Scientist: The target is a two-component system response regulator from Caulobacter vibrioides.

Target sequence: MPPAVIAVIDDDALVRAAIASLIRSYDYQTIVFASAAEFLATPPEAVSCIVSDLQMPELTGLDLARALHAADGPPLILMTAHSTPSARQDAADAGVRAVLEKPLDPEVLVAVIRDAITDRA

Starting nanobody, numbered sequentially along the chain: EVQLQESGGGLVQAGGSLRLSCAASGSISRIQLMGWYRQAPGKQREVVAVINSDGEALYVDSVKGRFTISRDNAKNTVYLQMNSLKPEDTAVYYCNVKYVSGLLKGEWGKGTLVTVSS

In silico complex, binder last:
């Protein structure tokens, strides 16, 4: 079977590249976006999971999650430097699969991605 | 295939209003997300507003309070009410629909020009 494609959304180019490289090291494919607006304007056809930064200019990862909730889209995982109980509740209400704190543990990130893809079927 | 037709663009004075419409036709059994995007000369296309099938709308900051997106699911039509127009709103406006569950596959309209003169 072809590798699953993971979309990576983060406005910090170095963080985006590092996360994409990490995900590819576990035999996934990645497609990268610098913003939620870019993702919405040119969405890939076959994305199995979305990993997005929460804090981004203009449209946040939570804004993206809300737009996609009723669209029955791919599972979405948020990354943040600082999670709060209210942010976690808002993410859950928007259908976000998980909220991970930076710096990311590679094994936790990959496990969350794998679980999200498996449960989507 | 889905076909999209935008209408309602034109020339308007700053402070004026326009209402854009976009009707989707063809094989449109399940439209999940509808939206308006714009592209000014020499710039990349950017999102203006999107609305999901539950009617939840999202706007970029530059249009909040001035623009209202709405949809008529029975007619598969999305609208953009643009009030308090500014010269920086001048652009070609495109509608986009996304359908087919889980894939965010979508179609683009041909665009309608909005020109706001000062």

Colleague: All structures and binding outcomes here are computed, and none has been checked by experiment.

Scientist: The first variant changes the binder's CDR3: Val100 to Trp, Ser101 to Gly, Leu103 to Phe and Gly106 to Glu. Leu103 rests on target Ala46, Ser101 grazes Asp72, and the others have no steady contact. What happens?

Colleague: Computed binding goes up sharply, making this the reference. The pose shifts, with Trp100 against target Ser48, Gly73, Pro74, Pro75 and Arg120. Glu106 reaches Pro43 and Pro44, Phe103 stays on Ala46, and Gly101 makes no lasting contact. The broad indole ring plausibly buries surface that valine cannot reach, though the substitutions share the credit.

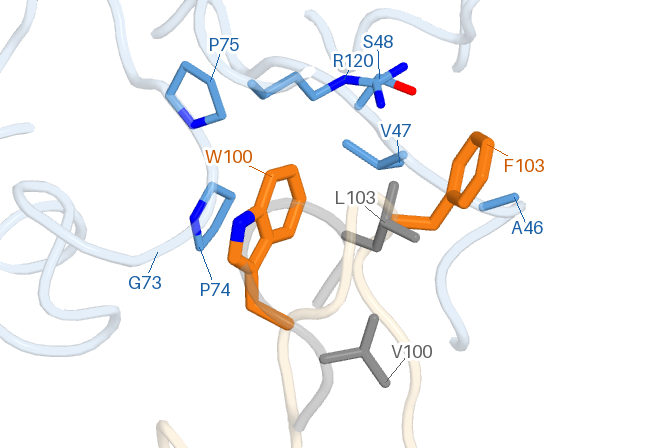
Val100 to Trp and Leu103 to Phe near target Ala46, Pro74 and Arg120, with the old binder laid onto the new pose, old side chains gray, new ones orange and target residues blue. Dashes in these pictures mark polar contacts in a single prediction; the discussion ignores those that don't recur across predictions.

Scientist: What about Ile31 to Lys in CDR1, where the isoleucine has no steady partner?

Colleague: Predicted affinity increases, and this becomes the reference. The pose moves again: Lys31 lies against target Ala71 and Asp72, while binder Asn52 trades Ala67 for Ala70. A long, positive side chain probably suits the acidic Asp72, with which it can form a salt bridge.

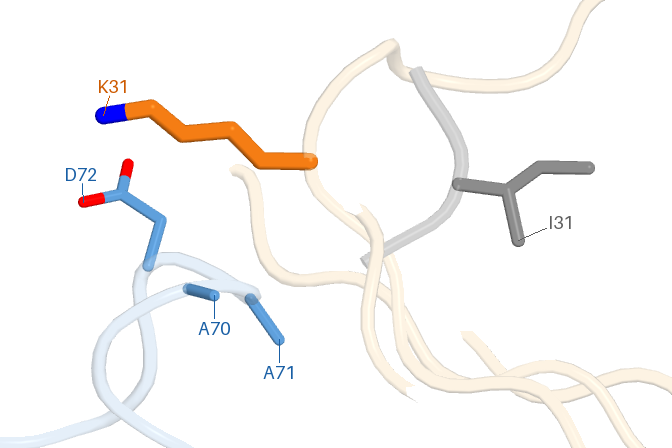
Ile31 to Lys beside target Ala71 and Asp72, with the old binder laid onto the new pose.

Scientist: In CDR2, Leu58 sits against target Asp63. How does Leu58 to Val fare?

Colleague: It outperforms in silico and takes over as the reference. Val58 touches both Leu59 and Asp63 on the target. Binder Val60 now packs against target Glu58, and binder Asp61 gains hydrogen bonds to its backbone. The shorter side chain may let this stretch settle closer.

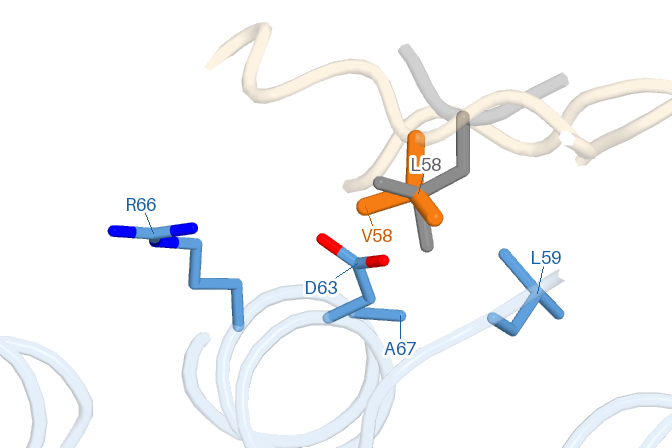
Leu58 to Val among target Leu59, Asp63, Arg66 and Ala67.

Scientist: Take Lys31 to Thr, Val58 to Tyr and Gly102 to Asp together. Lys31 pairs with target Asp72, Val58 meets Leu59 and Asp63, and Gly102 skims Arg120.

Colleague: That is strongly disfavored by the calculation, so the reference stays. No reliable pose emerges, leaving no contacts to interpret. Threonine cannot supply the salt bridge, but the cause could lie with any of these substitutions.

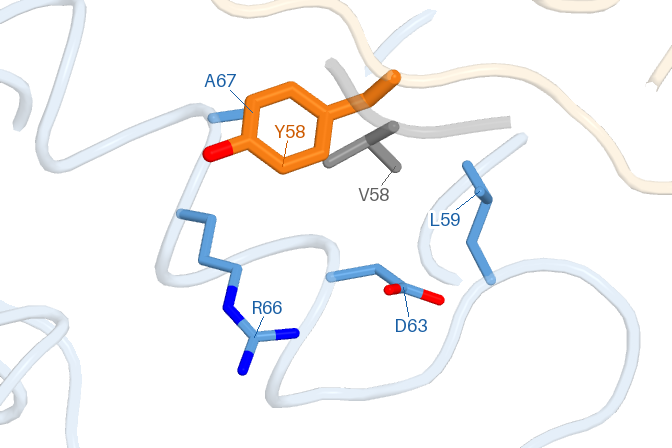
Val58 to Tyr with target Leu59, Asp63, Arg66 and Ala67.

Scientist: And Gln32 to Asn in CDR1? The glutamine only brushes target Ala70 and Ala71.

Colleague: Computed binding is essentially unchanged, and the substitution is not kept. Asn32 brushes the same alanines, so shortening this peripheral amide seems to matter little.

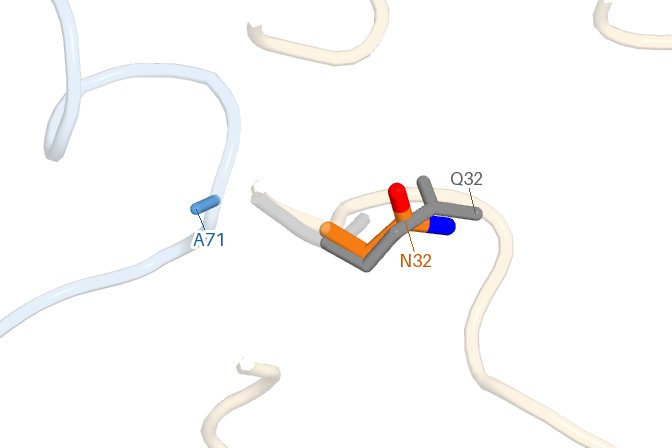
Gln32 to Asn near target Ala71.

Scientist: Next come Ser53 to Glu, Phe103 to Asn and Glu106 to Tyr. In the reference, Ser53 grazes target Ala70, Phe103 grazes Glu45, and Glu106 leans on Pro43.

Colleague: Predicted affinity decreases steeply. Tyr106 covers Pro43 and Pro44, but Glu53 adds no contact, Asn103 loses touch, and binder Lys31 loses its salt bridge. Extra proline contact apparently cannot offset the other changes.

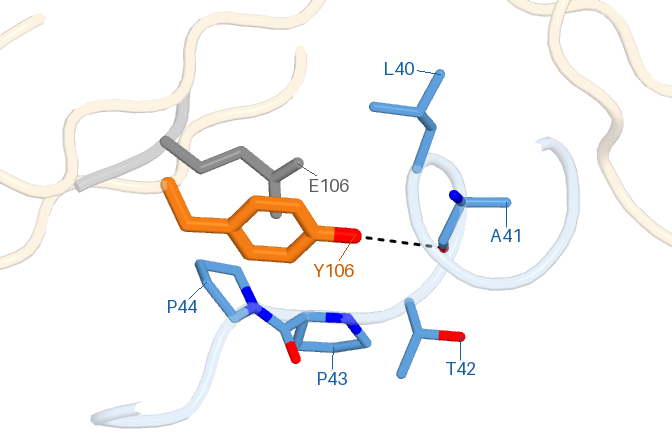
Glu106 to Tyr beside target Leu40, Pro43 and Pro44.

Scientist: How about Asp54 to Leu, Val58 to Tyr and Phe103 to Leu? Asp54 rests on target Ala70, Val58 on Leu59 and Asp63, and Phe103 hardly reaches Glu45.

Colleague: This variant underperforms in silico. Leu54 keeps Ala70, and Leu103 has no stable partner. Tyr58 reaches Asp63, Arg66 and Ala67 but leaves target Leu59, while binder Asp61 and Ser62 lose backbone hydrogen bonds to target Glu58. The ring may be too bulky, although those bonds also vanish with the harmless Gln32 to Asn.

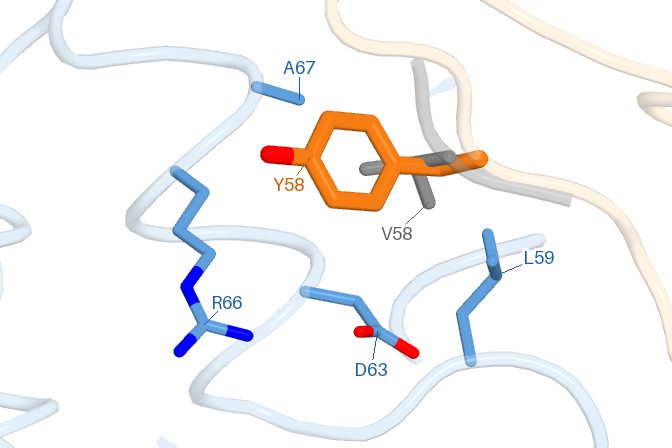
Val58 to Tyr against target Asp63, Arg66 and Ala67, with Leu59 nearby.

Scientist: Consider Gln32 to Asn, Glu56 to Val, Phe103 to Gly and Leu104 to Gly. Leu104 packs against target Pro43 and Glu45, with a backbone hydrogen bond to the latter. The rest only skim the target, Glu56 at Arg66.

Colleague: Predicted affinity holds about level, and the reference stands. Both glycines merely graze Pro44, and the Lys31 salt bridge disappears. However, Val56 settles on Arg66, binder Trp100 gains Phe39 and Pro44, and Glu106 gains Pro44. This new packing may compensate, suggesting that neither Leu104 nor the salt bridge is indispensable.

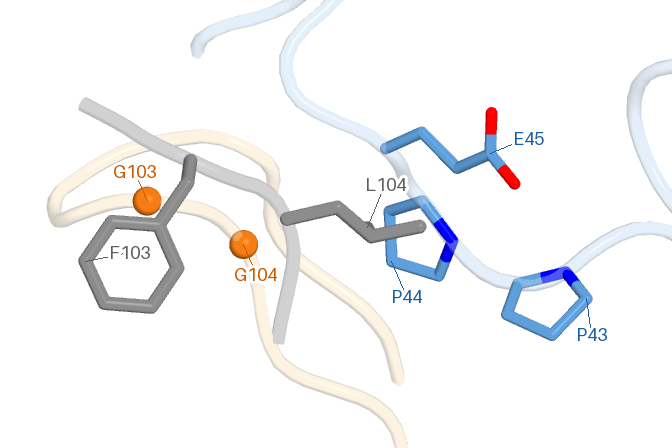
Leu104 to Gly and Phe103 to Gly near target Pro43, Pro44 and Glu45.

Scientist: What follows from Lys31 to Phe, Glu56 to Tyr and Glu106 to Met? The originals pair with target Asp72, graze Arg66 and touch Pro43, respectively.

Colleague: Computed binding goes down a long way. In a shifted pose, Tyr56 hydrogen-bonds to Asp63 and lies on Arg66 and Ala67, while Met106 spans Thr42 to Pro44. Phe31 finds no steady partner, and binder Asn52 and Asp54 leave Ala70. Losing the hold on Ala70 to Asp72 may outweigh the gains.

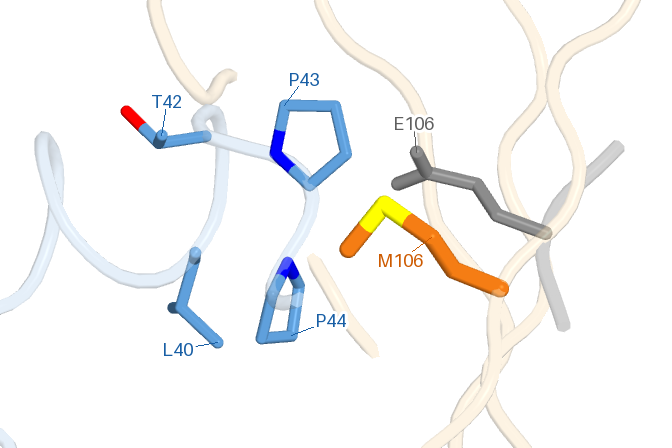
Glu106 to Met beside target Thr42, Pro43 and Pro44.

Scientist: Now Gln32 to Glu, Leu33 to Asn and Ser53 to Tyr. Leu33, in CDR1, sits on target Ala67, and the other two lightly touch Ala70.

Colleague: The combination is predicted to weaken binding greatly, with no dependable pose. Asparagine may be a poor partner for alanine's nonpolar methyl group, but the added charge and bulk are also suspects.

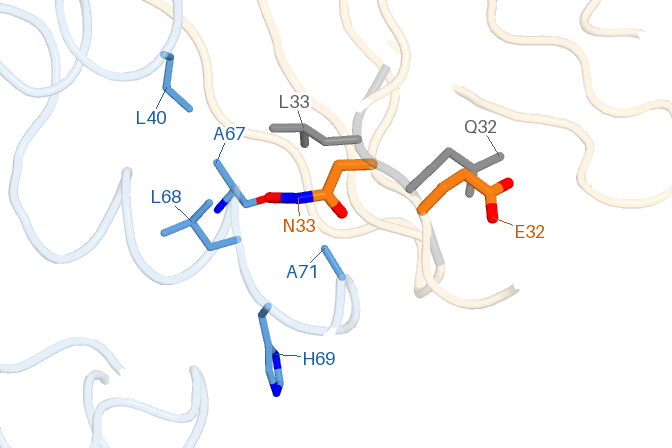
Leu33 to Asn and Gln32 to Glu near target Leu40, Ala67 and Ala71.

Scientist: And Lys31 to Tyr, Leu33 to Glu and Val58 to Thr? These positions contact target Ala71 and Asp72, Ala67, and Leu59 and Asp63, respectively.

Colleague: The calculation heavily disfavors them and cannot place the binder with confidence. A charge partner is removed and nonpolar contacts turn polar, so several losses may add up.

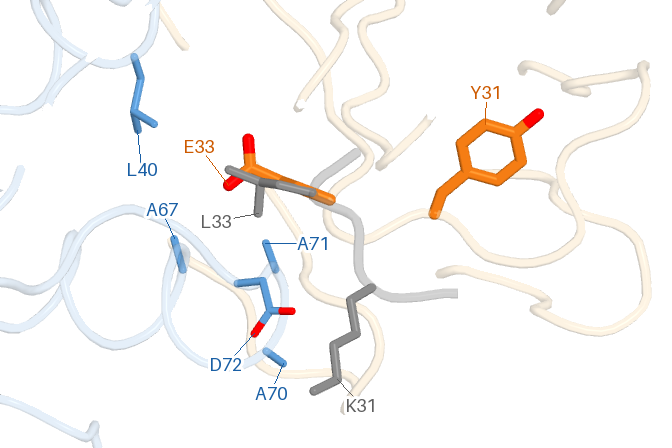
Lys31 to Tyr and Leu33 to Glu near target Ala67 and Asp72, with the variant laid onto the earlier design's pose.

Scientist: Suppose we take Val50 to Leu, Tyr59 to Leu and Leu104 to Ile. Val50 grazes target Leu40 and Ala67, Tyr59 grazes target Glu58 and Leu59, and Leu104 holds Pro43 and Glu45.

Colleague: Predicted affinity decreases. Each replacement keeps its predecessor's contacts, including the backbone bond at 104. Binder Trp100 slips off Asp72, but the contacts do not clearly explain the decline.

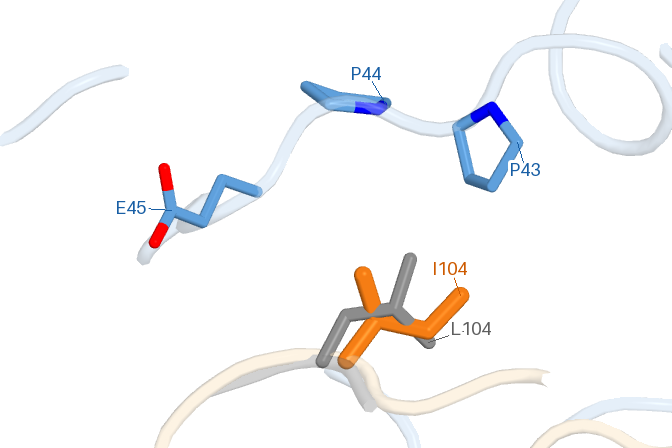
Leu104 to Ile against target Pro43 and Glu45.

Scientist: Another variant combines Val50 to Leu, Asn52 to Lys, Gly102 to Asp and Leu104 to Tyr. Asn52 touches target Ala70 and hydrogen-bonds to the Arg66 backbone, Leu104 bonds to the Glu45 backbone, and the others make only glancing contact.

Colleague: It underperforms badly in silico. Lys52 and Tyr104 keep their packing but lose those hydrogen bonds, and Asp102 has no steady partner. Binder Tyr37 also loses its bond to the Leu40 backbone, and Lys31 its salt bridge. The larger side chains may disturb the spacing these polar contacts need.

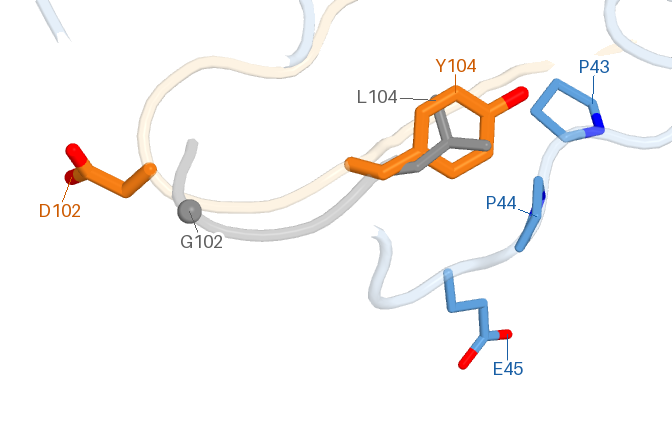
Leu104 to Tyr and Gly102 to Asp near target Pro43, Pro44 and Glu45.

Scientist: What does Tyr99 to Ser do alone? This CDR3 tyrosine has no lasting target contact.

Colleague: Computed binding stays about the same, so the reference remains. Ser99 only skims target Ala71, and the ring appears dispensable.

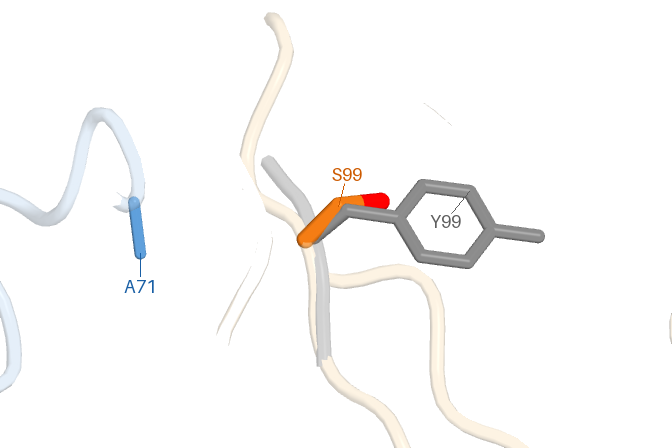
Tyr99 to Ser near target Ala71.

Scientist: And Ser53 to Thr, where the serine just reaches target Ala70?

Colleague: The calculation has no real preference, and serine stays. Thr53 touches Ala70 just as lightly, so its extra methyl group probably buries little.

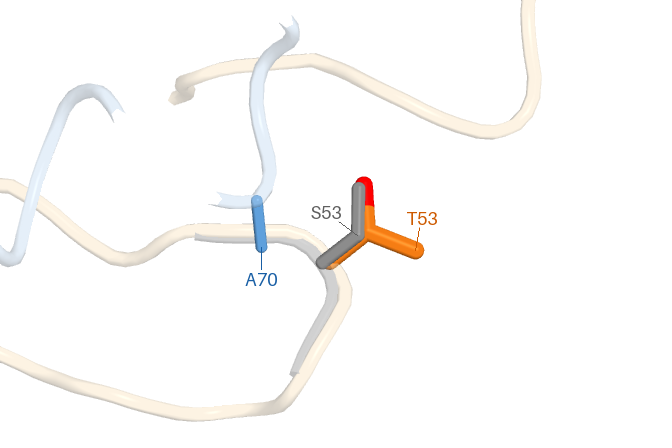
Ser53 to Thr beside target Ala70.

Scientist: What about Gln32 to Asn, Tyr99 to Ser and Gly102 to Ala together? Gln32 brushes target Ala70 and Ala71, Tyr99 has no regular partner, and Gly102 brushes Arg120.

Colleague: They are predicted to strengthen binding, giving a new reference. None gains a contact itself, though binder Val50 now packs against target Leu40. The first two are neutral individually, which points to Ala102 or the combination. Alanine might stiffen the loop, but the contacts cannot establish that.

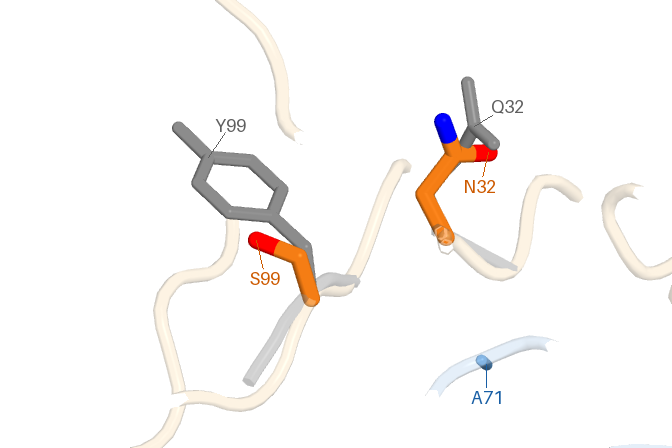
Gln32 to Asn and Tyr99 to Ser near target Ala71.

Scientist: From there, take Tyr59 to Gln, Phe103 to His and Glu106 to Met. Tyr59 skims target Glu58 and Leu59, Phe103 skims Glu45, and Glu106 rests on Pro43.

Colleague: Computed binding goes down. Gln59 remains peripheral, His103 loses contact, and Met106 spreads over Thr42 to Pro44. Meanwhile, the Lys31 salt bridge goes, as does a hydrogen bond from binder Asp61 to target Glu58. Added nonpolar contact again seems insufficient to cover the losses.

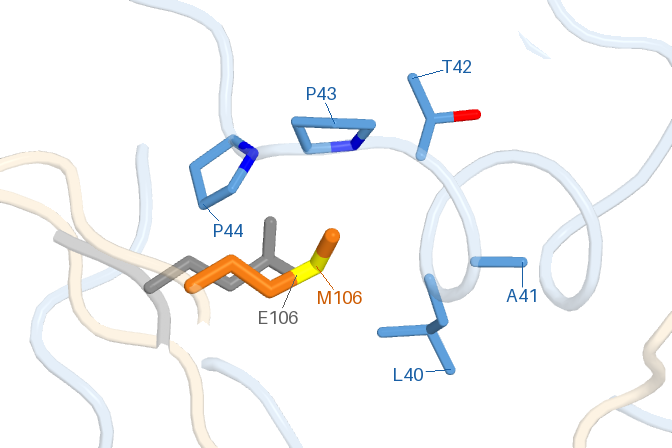
Glu106 to Met alongside target Leu40 through Pro44.

Scientist: How do Trp100 to Glu, Phe103 to Leu and Glu106 to Trp fare? Trp100 now lies across target Leu68 and Ala71 through Pro74, while Phe103 grazes Glu45 and Glu106 touches Pro43.

Colleague: Predicted affinity decreases markedly. Glu100 scarcely reaches Ala71 and Asp72, Leu103 moves onto Pro74, and Trp106 keeps Pro43. The Lys31 salt bridge is lost too. Replacing the broad ring with a negative charge near Asp72 is a likely cause, though not an isolated one.

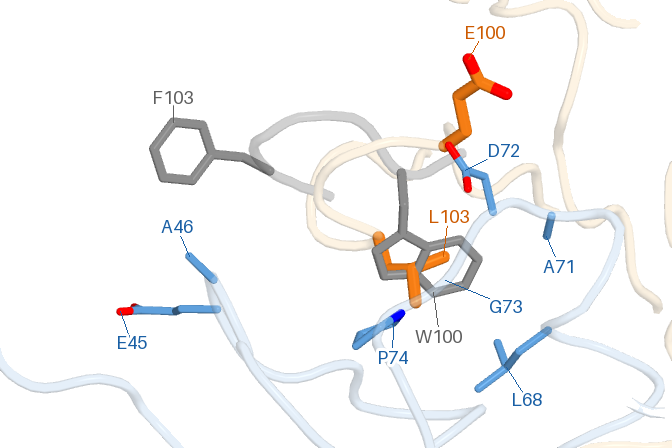
Trp100 to Glu and Phe103 to Leu near target Leu68, Asp72 and Pro74.

Scientist: Which design is best overall?

Colleague: The reference carrying Lys31, Asn32, Val58, Ser99, Trp100, Gly101, Ala102, Phe103 and Glu106. It far outperforms the start in silico, with a confidently predicted interface.

Its sequence is: EVQLQESGGGLVQAGGSLRLSCAASGSISRKNLMGWYRQAPGKQREVVAVINSDGEAVYVDSVKGRFTISRDNAKNTVYLQMNSLKPEDTAVYYCNVKSWGAFLKEEWGKGTLVTVSS

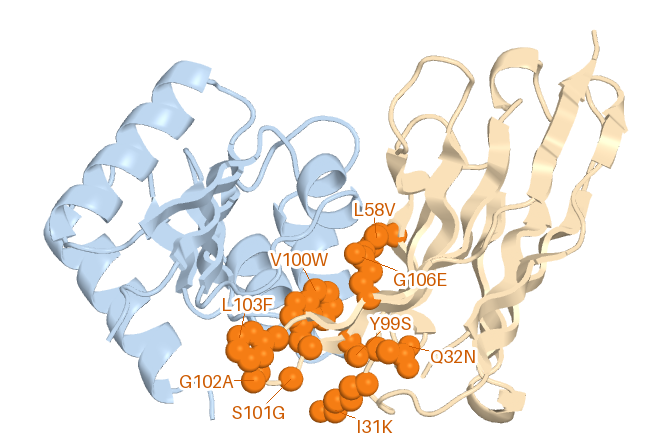
The whole final complex, with the target pale blue, the binder pale orange and side chains that differ from the start as orange spheres.

Scientist: So what does this target want from a binder?

Colleague: The predictions favor a large aromatic at binder position 100, covering target Leu68 and Ala71 through Pro74, lysine at 31 beside Asp72, and compact valine at 58 against Leu59 and Asp63. Single substitutions support the last two directly.

They also favor keeping nonpolar Leu33 on target Ala67, Val47 on Ala37 and Val50 on Leu40. Binder Tyr37, Lys98, Asn52, Asp61 and Leu104 supply hydrogen bonds to the target's backbone, and Glu106 rests on Pro43. Positions 32, 53 and 99 tolerate the small polar replacements tried.

On the weaker evidence of combined substitutions, the predictions argue against polar residues at 33, tyrosine at 58, acids at 100 or 102, and trading Lys31 or Glu106 for bulky uncharged residues. They favor added packing when the surrounding contacts survive it.